What makes a better nanobody against a bacterial NUDIX protein

The target is a bacterial NUDIX domain-containing protein: MDVQPPERRPSIRVIALAIAWRGDELLLLSGTDEVKGDRFLRPPGGGVEFGETSGTTVEREMMEEFGARVVLKRFLGVIEDVFIYRGEVGHQVAFLHEVEFEDSAFYALEAIEFIEAEWDGPATWRPLASLASGPDRLVPEGLFEILSAARCGE

The starting nanobody is: EVQLLESGGGLVQPGGSLRLSCAASGRLSSDYDMAWFRQAPGKERELVSEIDYSGSTYYADSVKGRFTISRDNSKNTLYLQMNSLKPEDTAVYYCNAFLLFFRPAVEYWGQGTLVTVSS

Predicted structure:
């Protein structure tokens, strides 16, 4: 449906992202920016609700998205992110939390089915090294550098 | 695909009240901002009220103090309590769900429910 809605109010979202490792692989979701015509990869997570900490948000979002309990391991920092998605300016602050699945069966899956119907398929494990030169961009911007530094121990 | 369905519109006298509901047909992530828009005959569609992903609310000046937005995520339902209705509130009211950040999210619109305020 080609709808011409009125312009929405600009806002700054606060989000929290779950960084889950299987060896050197990162758990990522896939999306497509139809305006730019490119694909992107992002860790799971979502919006911080009023009264939540960002760690609690990651725990809640992993349960909502995958039916999975996770343990918070390490806080990796914050990304300030101003971007264009589908022709609109987006603005967010992203808290980054390393997590582990309580149920180790998740690490045996090649694809983890998403409960929500809005993604371009299941979450998949992707080698971090493949994201340095691959065609799909890792979002938010700056995440690759943070993860690379964390894996190298400095 | 999620469908949004509004209900609760109708004819009411000035000073009366109505409660609009908007039910989602599938699970709708708590990350969506949800809103009510309205369109009066011959006018542009305008934002009436919004409740964002964090629970923060917004009201247009013309309805502030009279209308109350709320959502029940467990029931995938958005509400608009409309009190002290005036003839200028006459419009088709539309439910909207919107998500703008890196995921395959879309904007959903309901079909609308007519509210008529007349003596």
């Amino acid at each position: 449906m080609d709808v011409q809605p009125p312009e929405r109010r600009p806002s700054i979202r606060v989000i929290a992202l779950a960084i889950a490792w299987r060896g050197d692989e990162l758990l990522l979701l896939s999306g497509t920016d139809e305006v730019k015509g490119d694909r992107f990869l992002r860790p799971p997570g979502g919006g911080v609700e009023f009264g939540e900490t960002s760690g609690t948000t990651v725990e809640r979002e992993m349960m909502e998205e995958f039916g999975a309990r996770v343990v918070l391991k390490r806080f990796l920092g914050v990304i300030e992110d101003v971007f264009i998605y589908r022709g609109e300016v987006g603005h967010q602050v992203a808290f980054l939390h390393e997590v582990e699945f309580e149920d180790s069966a998740f690490y045996a899956l090649e694809a983890i089915e998403f409960i929500e119907a809005e993604w371009d398929g299941p979450a998949t494990w992707r080698p971090l090294a493949s994201l340095a030169s691959g065609p799909d961009r890792l979002v938010p911007e700056g995440l690759f550098e943070i993860l690379s530094a964390a894996r190298c121990g400095e | 695909e999620v469908q949004l369905l509004e209900s609760g519109g109708g004819l009411v006298q000035p000073g009366g009240s109505l409660r609009l509901s908007c039910a989602a047909s599938g699970r709708l992530s708590s990350d969506y901002d949800m809103a009510w828009f309205r369109q009066a005959p011959g006018k542009e569609r305008e934002l009436v009220s919004e409740i964002d992903y964090s629970g923060s609310t917004y009201y247009a000046d013309s309805v502030k103090g009279r209308f109350t937005i709320s959502r029940d995520n467990s029931k995938n339902t958005l509400y608009l309590q409309m009190n002290s209705l005036k003839p200028e509130d006459t419009a088709v009211y539309y439910c909207n769900a919107f998500l703008l950040f890196f995921r395959p999210a879309v904007e959903y619109w309901g079909q609308g429910t007519l509210v008529t305020v007349s003596s």

Residues are numbered sequentially along each chain, not by an antibody scheme. The site lies mostly on the target's strands and loops, where hydrophobic I15, F40, F83, Y85 and V139 sit among charged residues. The binder's third recognition loop, CDR3, covers this patch, while CDR1 lies near target R13 and E116, and CDR2 meets target R8, R9 and R13. All structures and binding effects here are predictions rather than measurements, and they may be mistaken.

What does R27N + E50W + R103I do to the starting design? Binder R27 grazes target I115, E50 forms salt bridges with target R8 and R9, and R103 pairs with target E65 and E116. The combination is computed to be unfavorable and is dropped. N27 gains backbone hydrogen bonds, but W50 and I103 merely rest against target R9 and Y85, respectively. The lost charge pairs may contribute.

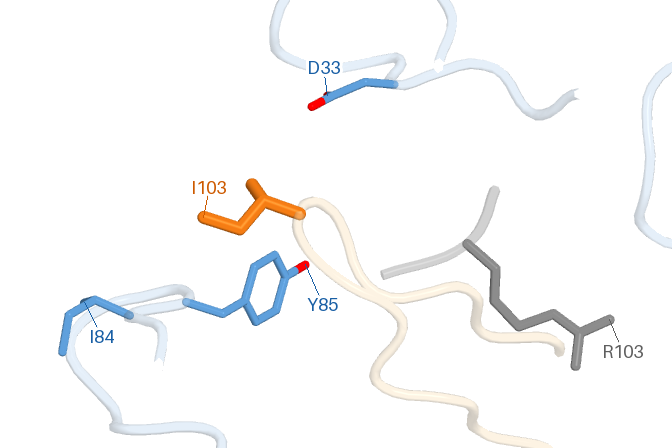
R103I near target I84 and Y85, with the old binder overlaid on the new pose; the old side chain is gray, the new one orange and target residues blue. Only one of the repeated predictions is pictured each time, with dashes for its possible hydrogen bonds; a bond that most other predictions lack is treated as absent in the text.

How about S30A + Y58T? Binder S30 brushes target E61 and E64, and Y58 lies against target R9. This variant is less likely to bind, by the model, so the start remains the running best. The variant cannot be placed reliably, which leaves no contacts to explain the result.

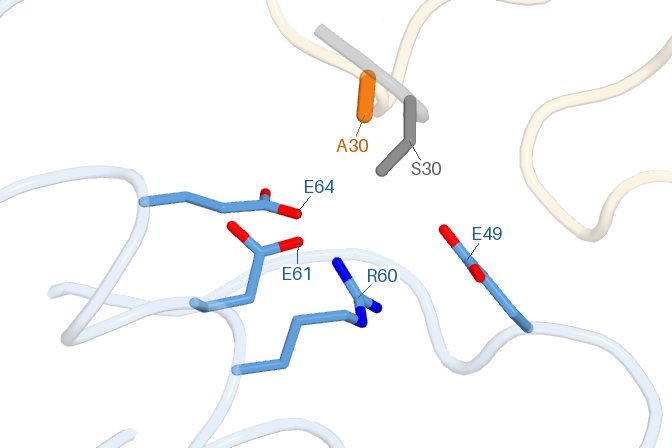
S30A beside target E49, R60, E61 and E64.

What happens with L99W + P104Y? Binder L99 hardly reaches target R13, while P104 sits on target E118 and W119. The modelled interface improves, and both replacements carry forward. The binder shifts, putting W99 against target F40, R42 and W119. Y104 meets target D33, F40 and V139 and hydrogen-bonds to R137, while binder F101 now reaches target L17 and V139. Together, the rings probably seat CDR3 more fully on the hydrophobic patch.

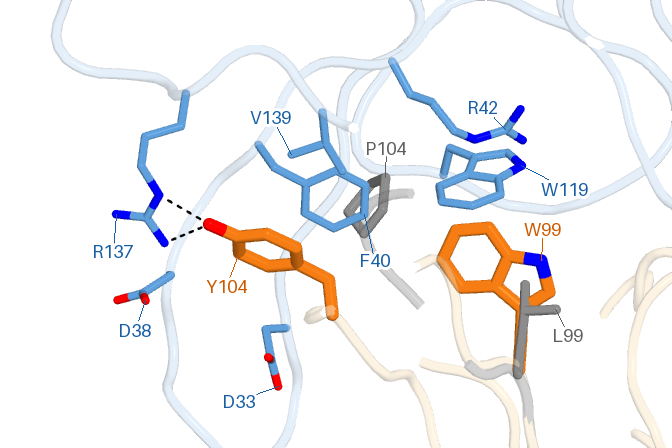
P104Y and L99W among target F40, R42, W119 and R137, with the old binder overlaid on the new pose.

Where does L28F + Y104A + V106F lead? Binder L28 has no lasting contact, Y104 spans target F40, R137 and V139, and V106 touches target E34. The set is computed to be unfavorable and is left behind. F106 reaches target F40, but F28 adds little, and A104 loses target R137 and V139. Alanine is probably too short to do the tyrosine's job.

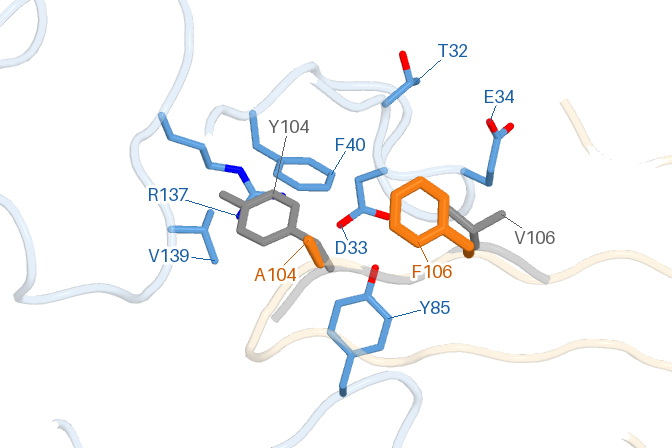
Y104A and V106F near target E34, F40, R137 and V139.

And Y58D + Y104P? These replace the binder tyrosines resting on target R9 and around target F40. The modelled interface deteriorates sharply, and neither is kept. The pose moves, D58 finds no stable partner, P104 only skims target T32 and Y85, and binder W99 leaves target F40 and R42. This suggests that Y104 helps hold its loop in place.

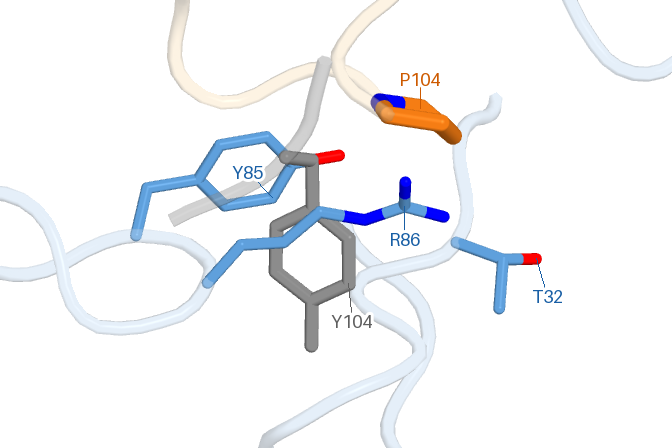
Y104P near target T32, Y85 and R86, with the old binder overlaid on the new pose.

What comes of D31A + Y104W? Binder D31 touches target R13 and G46, and Y104 hydrogen-bonds to target R137. By the model, the variant is less likely to bind, and it is set aside. A31 keeps a backbone hydrogen bond to target R13 but loses G46, while W104 moves to target G31, R42, W119 and D120. The bigger ring may not fit the tyrosine's spot.

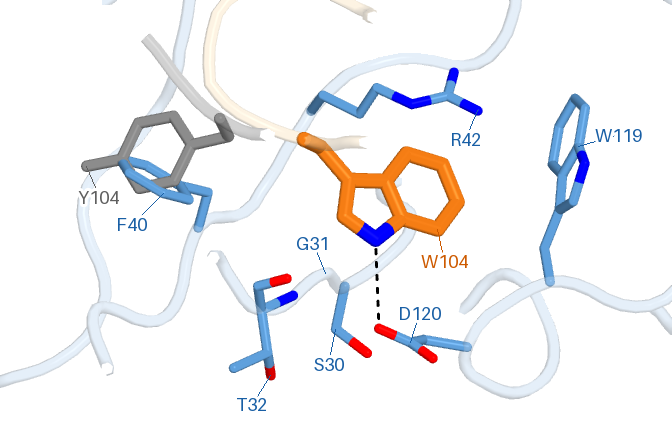
Y104W among target G31, F40, R42, W119 and D120.

How does S29G + E50L fare? Binder S29 lies against target E116, and E50 has salt bridges to target R8 and R9. Predicted binding is essentially unchanged, and the running best stays. G29 has no regular contact, and L50 only brushes target E7. Those salt bridges seem dispensable here, perhaps because water competes for the charges.

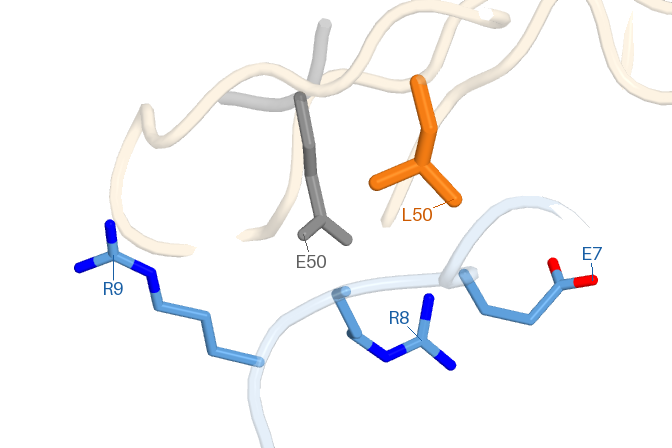
E50L beside target E7, R8 and R9.

What is the effect of L100I + F101T? Binder L100 rests on target F83 and Y85, while F101 nestles among target I15, L17, R42, V139 and P140. The modelled interface deteriorates, and the pair is dropped. I100 retains only target F83, and T101 trades the ring's contacts for a hydrogen bond to target Q92. A small polar side chain probably leaves this largely hydrophobic pocket underfilled.

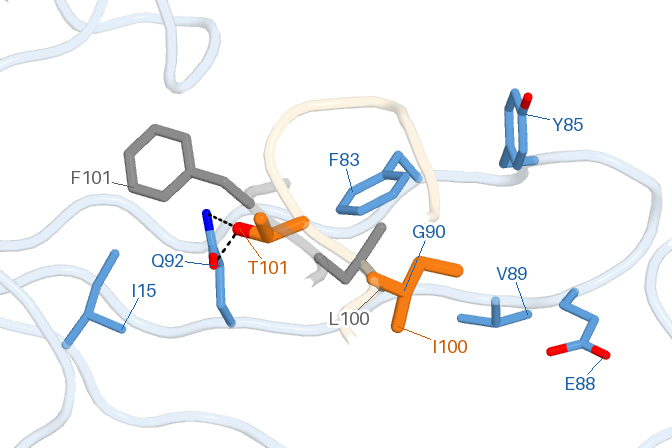
F101T and L100I near target I15, F83, Y85 and Q92.

What about R27Y + E50Y + W99A? Binder R27 lies along target I115 and E116, E50 pairs with target R8 and R9, and W99 covers target F40, R42 and W119. This set is computed to be strongly unfavorable and is discarded. No dependable pose emerges, so contacts cannot say why.

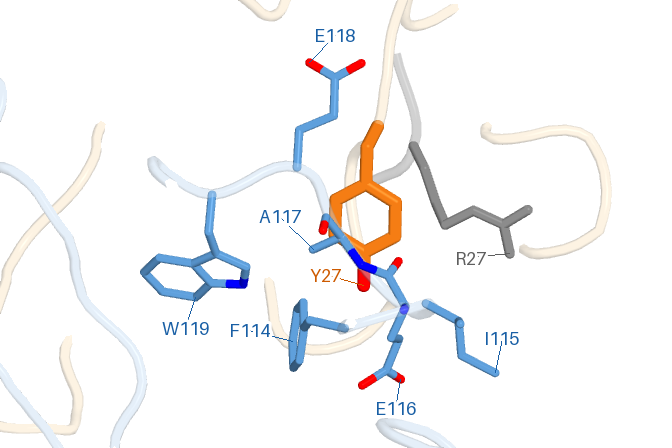
R27Y near target I115, E116 and A117, with the variant overlaid on the earlier design's pose.

What follows from Y53W + F98L + W99F? Binder Y53 touches target R13, G47 and V48, F98 rests on target R8, and W99 on target F40, R42 and W119. The result is more likely to bind, by the model, and becomes the running best. The new residues actually touch less: W53 keeps target R13, F99 keeps target R42, and L98 grazes target R86. Elsewhere, binder Y104 gains target K36, and V106 gains target F40. Smaller side chains may let CDR3 settle, but the contacts give no clear explanation.

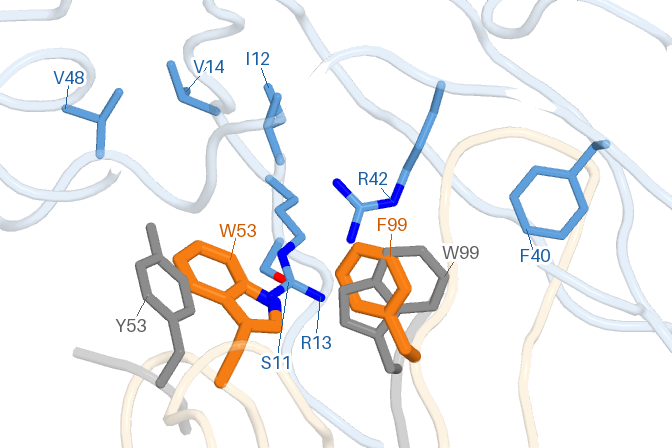
Y53W and W99F near target R13, F40, R42 and V48.

How does Y32F + Y58D + V106I turn out? Binder Y32 skims target W119, Y58 now rests on target P6, and V106 on target F40. The trio is computed to be favorable and carries forward. F32 meets target E118, I106 spans target F40, E118 and W119, and D58 lies against target R9, which gains a salt bridge to binder D52. Fuller packing around target E118 may help. Y58D also featured in a much poorer variant, so its own contribution is uncertain.

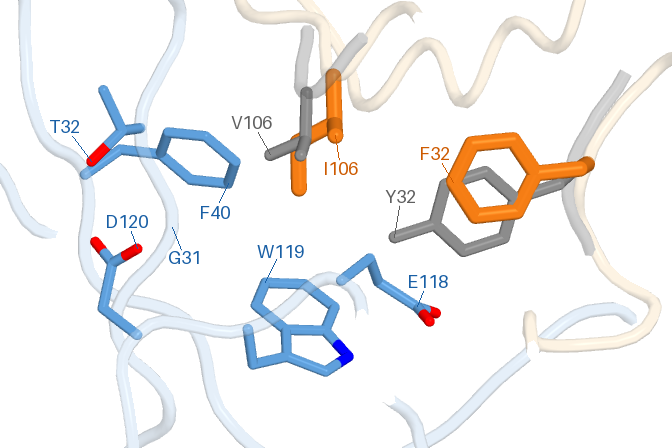
V106I and Y32F beside target F40, E118 and W119.

What does D33F + Y104V + I106V bring? Binder D33 hardly reaches target R8 and R13, Y104 contacts target K36, D38, F40, R137 and V139, and I106 touches target F40, E118 and W119. The modelled interface deteriorates, so the running best stands. F33 meets target R8, but V104 loses target K36, D38 and R137, and V106 loses target E118. The valines probably lack the reach.

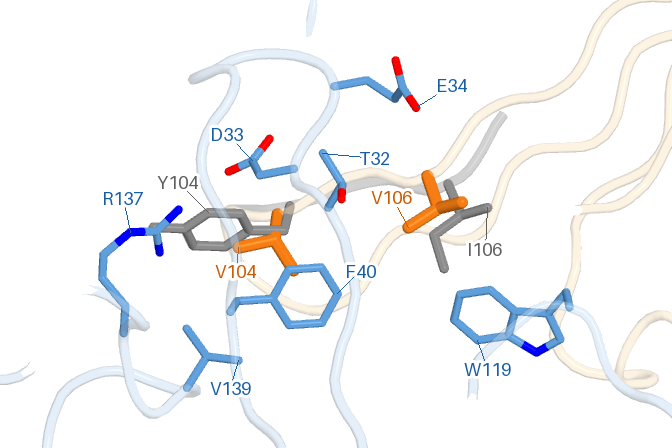
Y104V and I106V near target F40, W119, R137 and V139.

And G26R + F102V + A105F? Binder G26 grazes target A117, F102 sits among target D81, F83, Q92, A94 and P140, and A105 touches target Y85. By the model, this variant is far less likely to bind, and it is dropped. R26 only brushes target E118, and F105 adds target V35, while V102 keeps just target P140 and a backbone hydrogen bond to Q92. Vacating the ring's space at 102 is a likely cost.

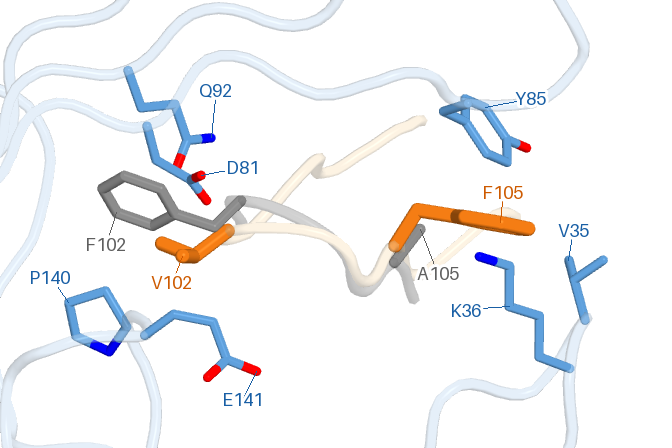
F102V and A105F among target V35, D81, Y85, Q92 and P140.

Where does S56G + F101I + Y104F lead? Binder S56 hydrogen-bonds to target R9, F101 fills the pocket by target L17, and Y104 lies between target K36 and R137. The set is computed to be highly unfavorable and is not kept. G56 loses the hydrogen bond, I101 holds only target I15 and R42, and F104 moves toward target G31 and W119. The tyrosine's hydroxyl may help position its ring, though this trial does not isolate it.

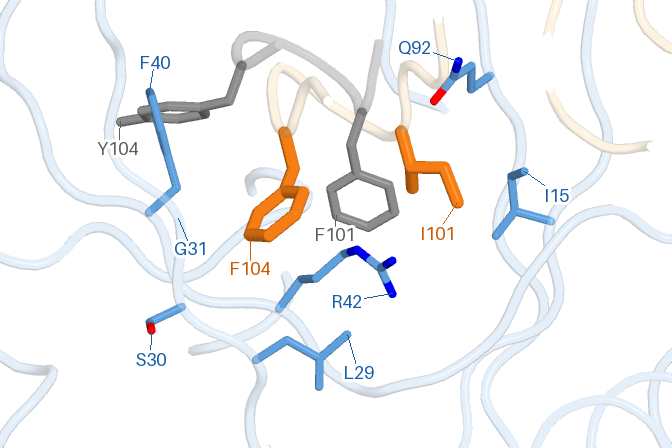
Y104F and F101I near target I15, G31, F40 and R42.

What happens with L28R + R103L + Y104L? Binder L28 skims target E118, R103 now forms salt bridges with target D81 and E141, and Y104 covers target F40 and its neighbors. The modelled interface deteriorates greatly, leaving the running best unchanged. In a shifted pose, R28 pairs with target E49, E61 and E64, L103 rests on target F83 and V139, and L104 touches only target W119. The new salt bridges apparently cannot offset the disruption of CDR3.

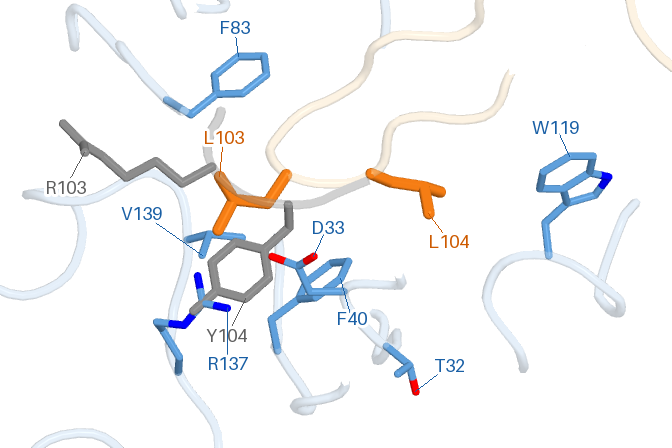
R103L and Y104L near target F40, F83, W119 and V139, with the old binder overlaid on the new pose.

How about D31N + W53D + R103F? Binder D31 pairs with target R13, W53 lies against the same arginine, and R103 bridges target D81 and E141. The variant is much less likely to bind, by the model, and is set aside. N31 hydrogen-bonds to target R13 and D53 takes over the salt bridge, while F103 rests on target K36 and I84. Leaving the two target acids without their arginine probably hurts, as may losing the ring at 53.

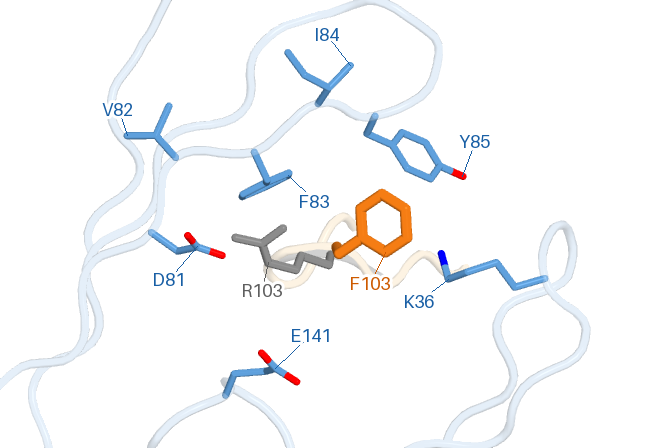
R103F among target K36, D81, I84 and E141.

The overall best design carries Y32F + Y53W + Y58D + F98L + L99F + P104Y + V106I. It is far more likely to bind than the start, by the model, and its interface is confidently predicted.

Its sequence is: EVQLLESGGGLVQPGGSLRLSCAASGRLSSDFDMAWFRQAPGKERELVSEIDWSGSTDYADSVKGRFTISRDNSKNTLYLQMNSLKPEDTAVYYCNALFLFFRYAIEYWGQGTLVTVSS

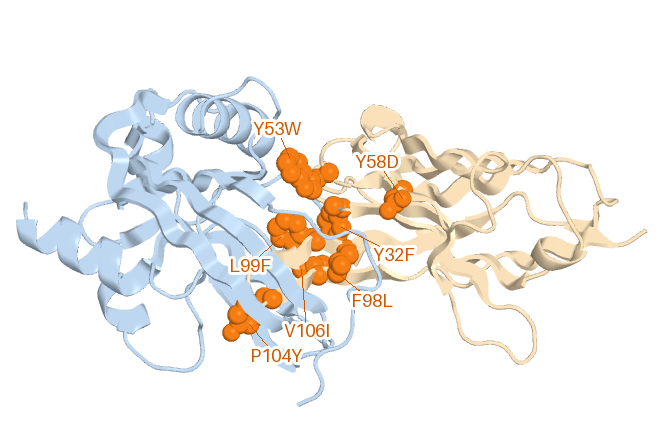
The final complex, with the target pale blue, the binder pale orange and side chains that differ from the start as orange spheres.

The predictions favor a binder whose CDR3 fills the target's hydrophobic patch: leucine at 100 on target F83 and Y85, phenylalanine at 101 by target I15 and L17, phenylalanine at 102 by target F83 and A94, and tyrosine at 104 by target F40 and R137. Around this core, they favor arginine at 103 for target D81 and E141, hydrophobic side chains at 32, 99 and 106 near target E118 and W119, and aspartate at 31 with an aromatic ring at 53 for target R13. Since replacements come in groups, each preference is an inference. The changes to avoid, by the model, are shrinking 101 or 102, removing the charge at 103, and replacing the tyrosine at 104, even with another aromatic ring.